The target is a putative acetyltransferase from Cyanophyceae: MTKPQWATLSTEFIAQARQHLHYQAFVAEVAGTIVGSAGGQRFDGLYPWIFSYSDRQYGYIWGIYVEPDYRHRGIATRLTQLTVEHLRGIGCTRVVLNAAPKARPLYQRLGFIDSNLMQLDLNETKLP

The starting binder is a nanobody, numbered sequentially along its chain: QVQLVESGGGSVQAGGSLRLSCAASGSISGIDMMGWYRQAPGKQRELVAAILFGEFPLYADFVKGRFTISRDNAKNTVYLQMNSLKPEDTAVYYCKAEKLDDDGPSTAIEYWGQGTQVTVSS

Here is the predicted structure of the unmutated complex.
Amino acid sequence: MTKPQWATLSTEFIAQARQHLHYQAFVAEVAGTIVGSAGGQRFDGLYPWIFSYSDRQYGYIWGIYVEPDYRHRGIATRLTQLTVEHLRGIGCTRVVLNAAPKARPLYQRLGFIDSNLMQLDLNETKLP
Amino acid sequence: QVQLVESGGGSVQAGGSLRLSCAASGSISGIDMMGWYRQAPGKQRELVAAILFGEFPLYADFVKGRFTISRDNAKNTVYLQMNSLKPEDTAVYYCKAEKLDDDGPSTAIEYWGQGTQVTVSS
């Protein structure tokens, strides 16, 4: 994919997520400059529809970032809480995210717990 | 007990500006965040902007620099300056105050104002 095609696809993905998955982002600003952000959306593909669907409405948080000079001031905590509040408001019953190791204590204090999700990299071939 | 009183709503033509105010009174000790939510008919209530500890504005991305939140620390009042208003900004705007605690066993407590109508005509 060329750069123009990639930029177009990224814009279309965000537009589709806003329209169909209730994507919402929040930013922290200082003097007109964004110093932090978080976003979240509905995530419908984690479980097959034939399982207990009504109590497994997942939201997904991504893009949590705060500039280094503005860390440890509660900004990431509040951005995350606002994103969770949005996801709760649209009917999600659970929220998932991929935590950077340094950020795990923040999420644990907000009540996030480890899950049993495991991954296997199918692009790396190993001999049996 | 905290009371929040909103003012500054009204009708304006598209492209215009309005400034909302929310004054907090009562037992205001411990409030860490104040902000503005809006709700249009048939839609869920959504955050517009908040100010953390009177210092750090937070915004929903849909305002795209059109709105500015600020706080007068001495008066426990937050303001929302809304510029370049669009018809889709038409909603009831609610002030919220909340005690946000990262470390303690404190129960989060939310306080809401009565709402102020903002109407933007084309």

Every structure and binding effect described here is a computational prediction, not a measurement.

## Step 1: Positions 58 and 101

In the binder, Leu58 of CDR2 rests against target Ala28 and Leu82, while Asp101 of CDR3 has no steady partner. What does Leu58Gly/Asp101Leu do?

Result: The pair is predicted to weaken binding greatly, so the starting design remains the template, the best design so far. No reliable bound structure emerges. Glycine probably leaves a hydrophobic gap, though the two changes cannot be separated.

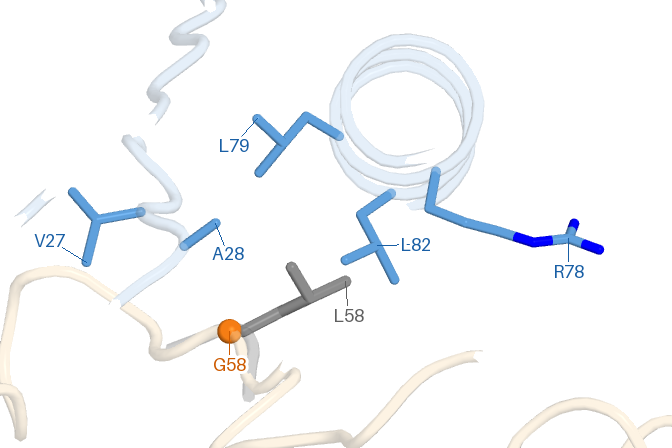
Leu58Gly overlaid on the template's pose, with the old side chain gray, the new one orange and target residues, including Ala28 and Leu82, blue. Throughout, dashed lines are the polar contacts of just the one model drawn; the text counts only contacts that most of the models share.

## Step 2: Positions 58 and 100

Binder Leu58 touches target Ala28 and Leu82, and Leu100 in CDR3 lies against target Arg78. How does Leu58Arg/Leu100Glu fare?

Result: This variant is expected to be a weaker binder and is dropped. Its placement is uncertain, but burying arginine's charge among nonpolar residues may cost more than glutamate could gain near Arg78.

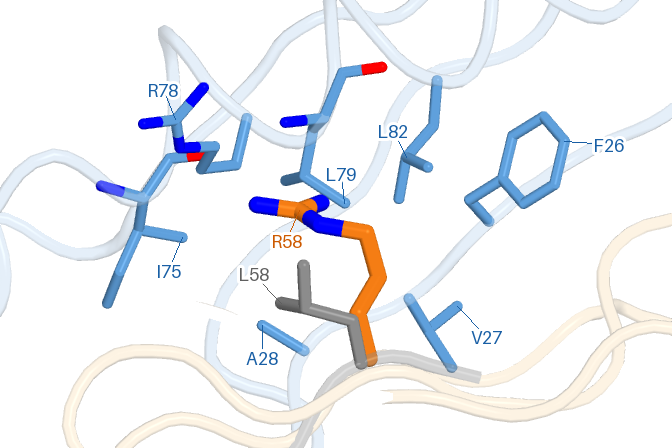
Leu58Arg overlaid on the template's pose, near target Ala28, Leu79 and Leu82.

## Step 3: Positions 52 and 56

In CDR2, Leu52 meets target Ile75 and Arg78, and Phe56 sits among target Val30, Tyr70, Arg73 and Ile75. What follows from Leu52Ser/Phe56Met?

Result: The calculation strongly disfavors the pair, and the template stands. With no dependable pose, the reason is an inference: a small polar serine and a flexible methionine probably cover the patch around Ile75 poorly.

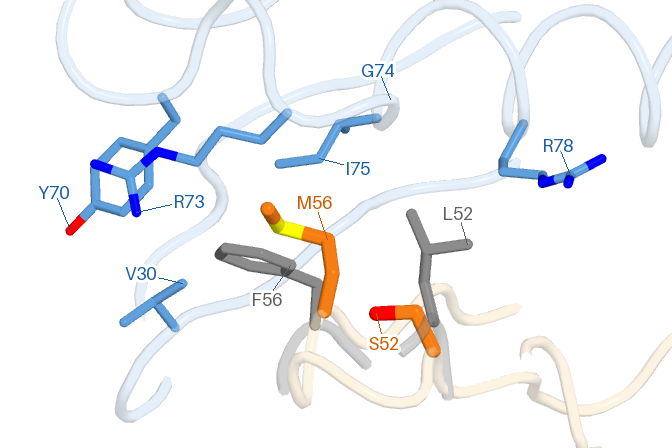
Leu52Ser/Phe56Met overlaid on the template's pose, with target Val30, Tyr70, Ile75 and Arg78.

## Step 4: Position 103

Asp103 in CDR3 makes no lasting contact with the target. Does Asp103Leu make a difference?

Result: Predicted binding is about the same, and the change is not kept. Leucine finds no steady partner either, so its hydrophobic surface apparently goes unused.

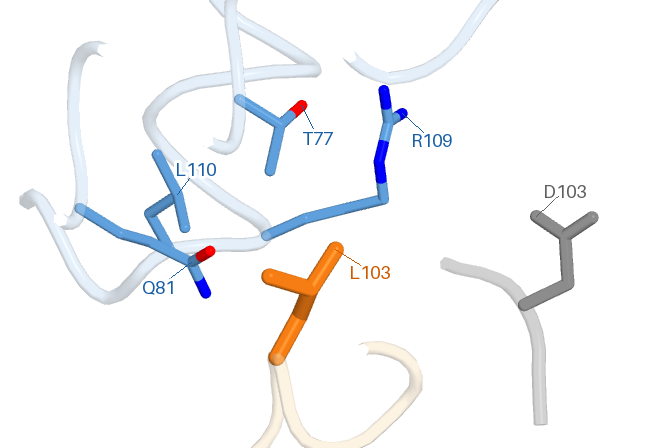
Asp103Leu near target Thr77, Arg109 and Leu110, with the old binder laid onto the new pose.

## Step 5: Position 58

Binder Leu58 contacts target Ala28 and Leu82. What happens when Leu58Ile moves the side chain's branch point?

Result: The change is predicted to strengthen binding and enters the template. Ile58 keeps both contacts and also reaches target Arg78 and Leu79. Size and hydrophobicity hardly differ, so its shape probably fits better between the target's strand and helix.

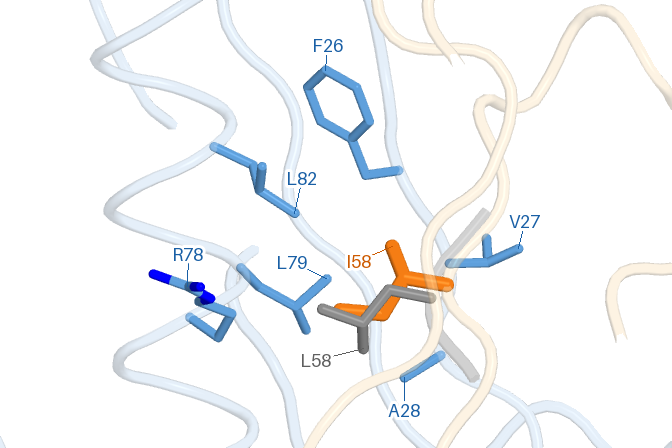
Leu58Ile among target Ala28, Arg78, Leu79 and Leu82.

## Step 6: Positions 59 and 100

Tyr59 in CDR2 forms a backbone hydrogen bond with target Val27 and leans on target Glu29, while binder Leu100 touches target Arg78. How does Tyr59Asn/Leu100Asn compare?

Result: It is predicted to bind more weakly and is set aside. Asn59 keeps the backbone bond but loses Glu29, and Asn100 only grazes target Gln81. Binder Phe53 and Asp61 gain contacts, while Ile58 loses target Leu82. Reduced packing at either changed position could be responsible.

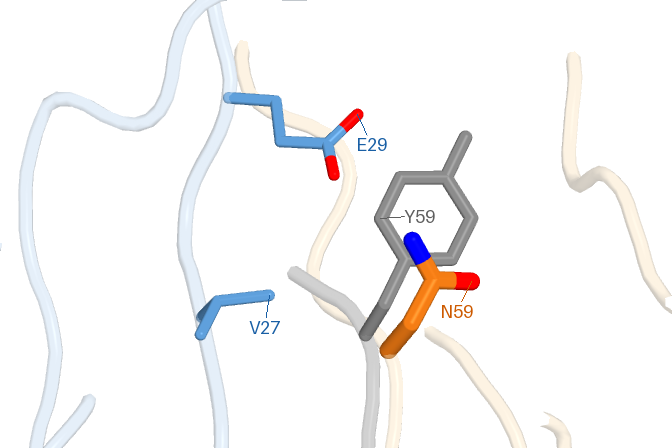
Tyr59Asn beside target Val27 and Glu29.

## Step 7: Positions 96 and 100

In CDR3, Lys96 forms a salt bridge with target Glu85, and Leu100 rests on target Arg78. What is the effect of Lys96Ile/Leu100Asp?

Result: The pair is disfavored by the calculation and is not adopted. Neither new residue holds a steady contact, and binder Glu98 loses its salt bridge to Arg78. Binder Ile109 now touches Glu85, which seemingly cannot offset these losses.

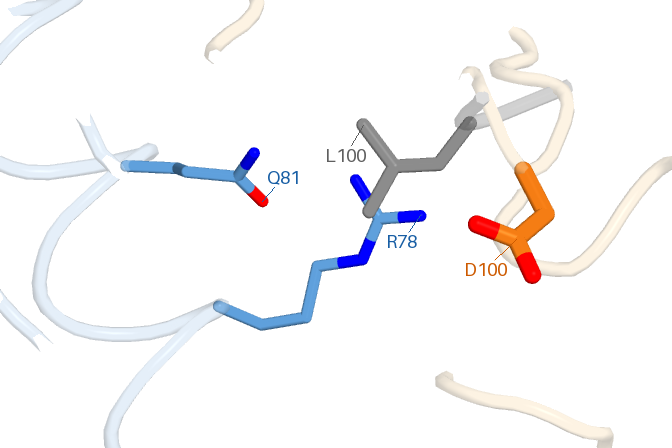
Leu100Asp with target Arg78 and Gln81.

## Step 8: Position 98

Glu98 in CDR3 pairs its negative charge with target Arg78. What does Glu98Leu do?

Result: This single change is predicted to weaken binding sharply, and the template keeps Glu98. The variant cannot be placed with confidence. Leucine cannot form a salt bridge, which suggests that Arg78, flanked by nonpolar binder residues, needs a countercharge.

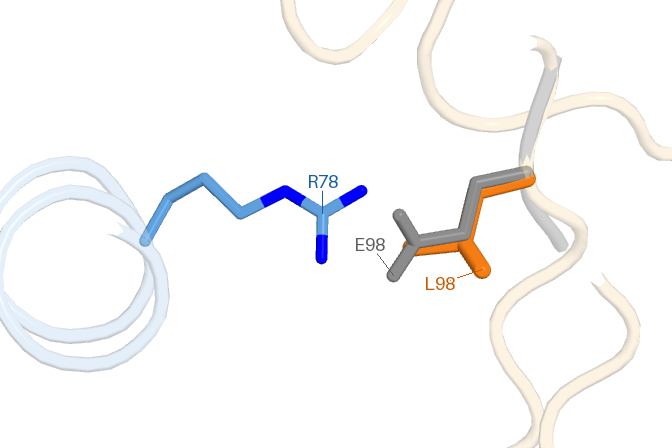
Glu98Leu overlaid on the template's pose, beside target Arg78.

## Step 9: Position 59

Binder Tyr59 bonds to the backbone of target Val27 and lies against Glu29. How does Tyr59Met fare?

Result: It is expected to be a weaker binder, so tyrosine stays. The backbone bond survives, but the Glu29 contact goes. Binder Phe53 newly touches target Gly74, and binder Ile58 reaches Val27. A flexible chain seems a poor substitute for the flat ring.

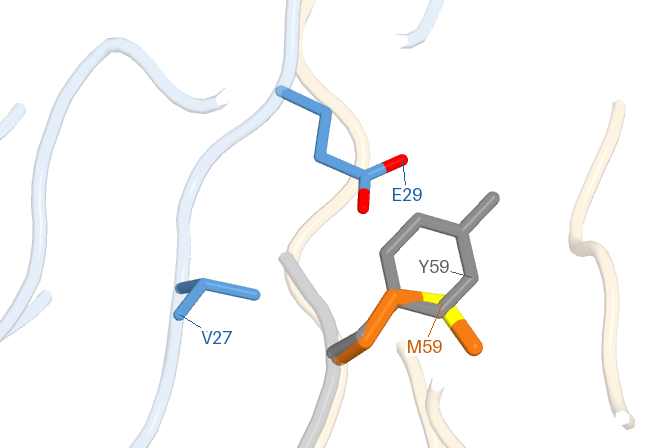
Tyr59Met next to target Val27 and Glu29.

## Step 10: Positions 58 and 59

Binder Ile58 touches target Ala28, Arg78, Leu79 and Leu82, and its neighbor Tyr59 engages target Val27 and Glu29. What comes of Ile58Tyr/Tyr59Leu?

Result: The variant is predicted to bind far more weakly and is discarded. No trustworthy pose is found. Tyrosine may be too bulky for position 58, and losing the ring at 59 may add to the cost.

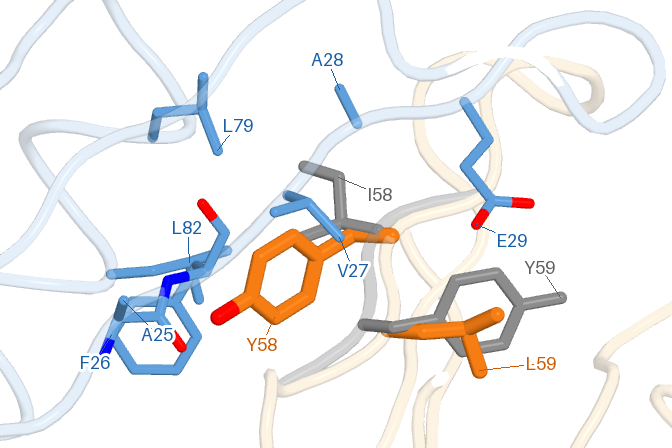
Ile58Tyr/Tyr59Leu overlaid on the template's pose, with target Val27, Ala28, Glu29 and Leu82.

## Step 11: Position 33

Met33 in CDR1 lies against target Arg78. What does a ring do here, in Met33Phe?

Result: The calculation favors the change, and it joins Ile58 in the template. Phe33 retains Arg78 and adds target Leu82, while binder Phe53 gains target Gly74. The broad, rigid ring probably covers this face of the helix more fully.

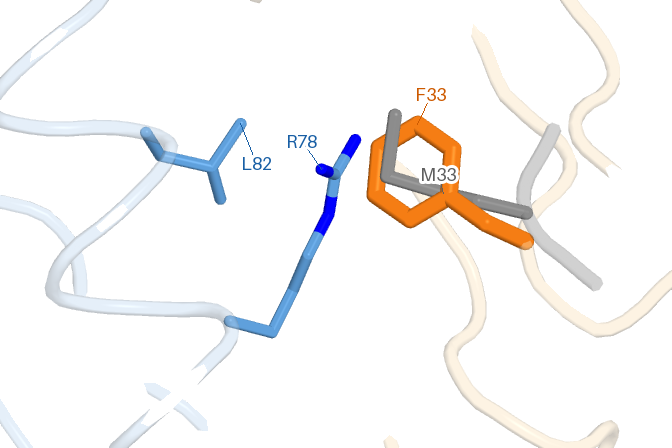
Met33Phe with target Arg78 and Leu82.

## Step 12: Position 57

Pro57 in CDR2 shares a backbone hydrogen bond with target Glu29. Does the positive charge of Pro57Lys matter?

Result: Predicted binding is essentially unchanged, and the template stays as it is. Lys57 keeps the bond without forming a salt bridge, and binder Gln44 loses a hydrogen bond to target Ile90. Position 57 appears to act mainly through its backbone.

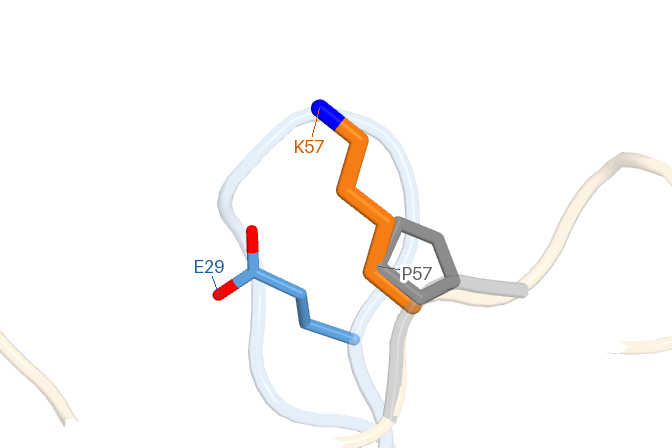
Pro57Lys beside target Glu29.

## Step 13: Positions 56 and 59

Binder Phe56 nestles among target Val30, Tyr70, Arg73 and Ile75, and binder Tyr59 meets target Val27 and Glu29. What follows from Phe56Gly/Tyr59Gly?

Result: This is expected to be a much weaker binder and is not kept. Its bound arrangement is unresolved. Two glycines remove both rings and probably loosen the backbone that pairs with the target's strand.

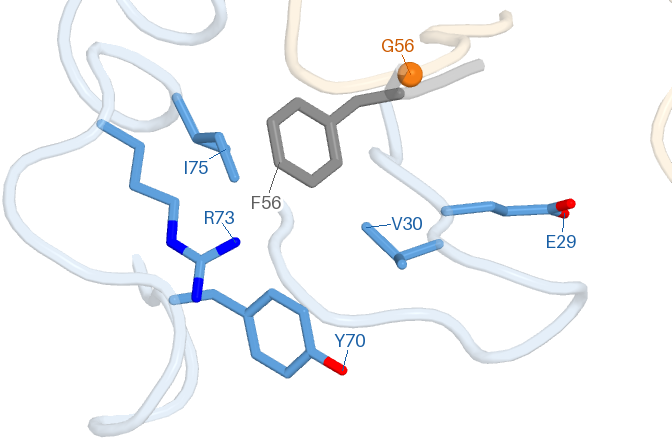
Phe56Gly with target Val30, Tyr70, Arg73 and Ile75.

## Step 14: Position 59

Binder Tyr59, which contacts target Val27 and Glu29, carries a hydroxyl group, as does serine. How does Tyr59Ser compare?

Result: The change is predicted to weaken binding and is left behind. Like asparagine and methionine, serine keeps the backbone bond to Val27 and loses Glu29. This again points to the ring as the useful feature.

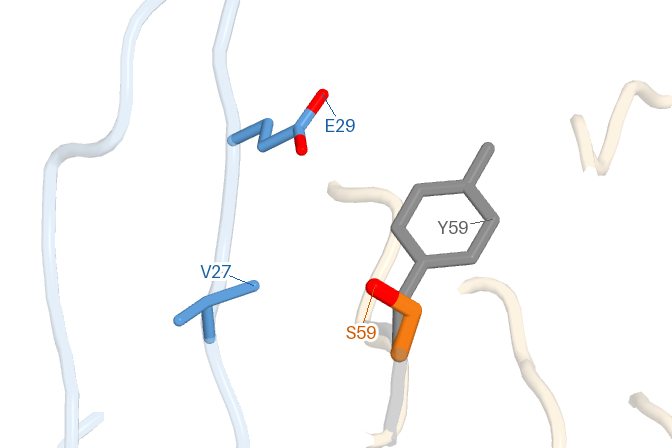
Tyr59Ser near target Val27 and Glu29.

## Step 15: Positions 57 and 105

Binder Pro57 bonds to the backbone of target Glu29, and Pro105 in CDR3 touches target Leu110. What happens with Pro57Leu/Pro105Phe?

Result: The variant is predicted to bind more tightly, and both changes enter the template. Leu57 keeps the backbone bond, while Phe105 spans target Thr77, Arg109 and Leu110. Binder Glu55 and Asp101 gain salt bridges to target Arg73 and Arg109 respectively, and binder Asp103 makes a backbone hydrogen bond to Thr77. Binder Gln44 and Phe53 lose their contacts with target Ile90 and Gly74. The wider reach of Phe105 is a plausible cause, but neither change is tested alone.

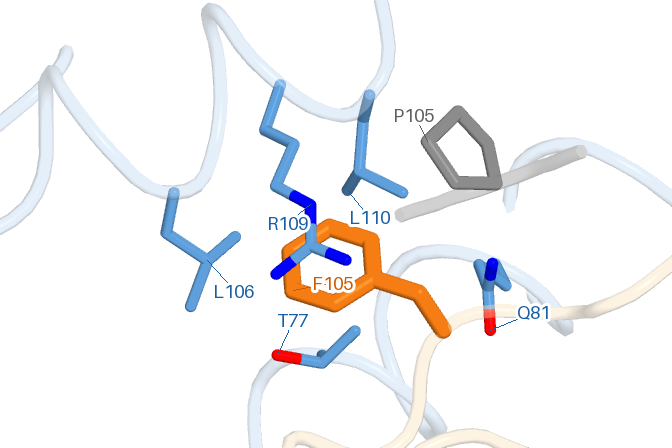
Pro105Phe among target Thr77, Arg109 and Leu110, with the old binder laid onto the new pose.

## Step 16: Position 106

Ser106 in CDR3 just brushes target Arg78 and Gln81. What does the longer side chain of Ser106Arg do?

Result: The calculation rates it about level with the template, which is retained. Arg106 only skims target Gln81 and Arg109. Binder Phe105 gains a backbone hydrogen bond to Gln81, while binder Leu52, Ile58 and Leu100 lose some packing, so gains and losses may cancel.

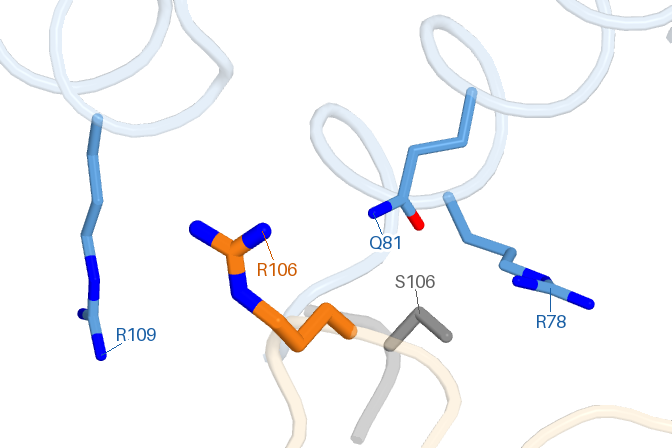
Ser106Arg with target Arg78, Gln81 and Arg109.

## Step 17: Position 57

Binder Leu57 holds target Glu29 through a backbone hydrogen bond. Does Leu57His alter anything?

Result: Binding is expected to stay about the same, and leucine remains. Histidine makes the same bond as proline, lysine and leucine, again suggesting that this side chain matters little.

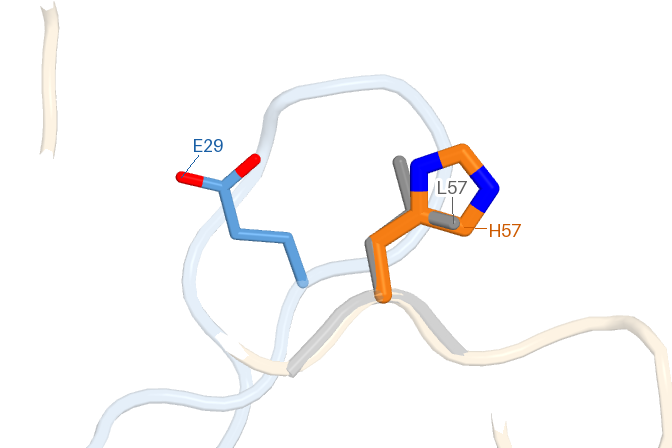
Leu57His next to target Glu29.

## What this target wants

The best design carries Met33Phe/Pro57Leu/Ile at position 58 in place of leucine, together with Pro105Phe, and is predicted to bind far more tightly than the start: QVQLVESGGGSVQAGGSLRLSCAASGSISGIDFMGWYRQAPGKQRELVAAILFGEFLIYADFVKGRFTISRDNAKNTVYLQMNSLKPEDTAVYYCKAEKLDDDGFSTAIEYWGQGTQVTVSS

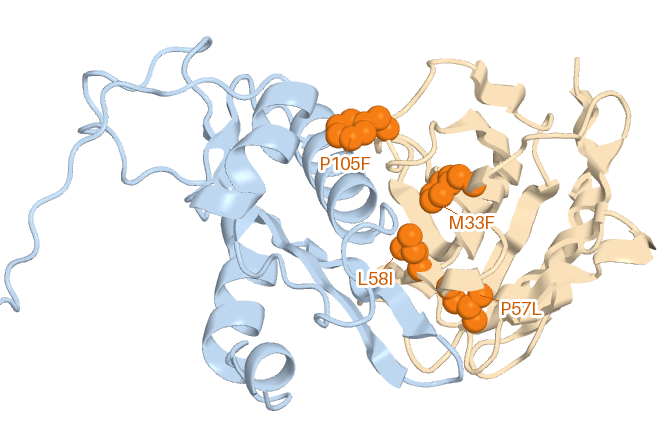
The final complex, with the target pale blue, the binder pale orange and side chains that differ from the start as orange spheres.

The predictions favor a binder that pairs with the target's strand and covers the neighboring helix. Binder positions 57, 59 and 61 make backbone bonds to target Glu29, Val27 and Ala25. Position 57 accepts varied side chains, whereas 59 does best with tyrosine among those tried. Isoleucine at 58 and phenylalanine at 33 suit the surface around target Leu82, and binder Leu52 and Phe56 cover target Ile75. The framework contributes too, with Tyr37 on target Glu85, Leu47 on target Phe26 and Asp61 paired with target Arg18.

In CDR3, the predictions favor glutamate at 98 to balance target Arg78. With less certainty, because these positions change only in pairs, they also favor leucine at 100 and phenylalanine at 105, with nearby aspartates meeting target Arg109.

The clearest things to avoid are removing the charge at 98 and the ring at 59. Paired changes also argue against tiny, charged or bulky residues at 58, and against trimming the hydrophobic side chains at 52 and 56.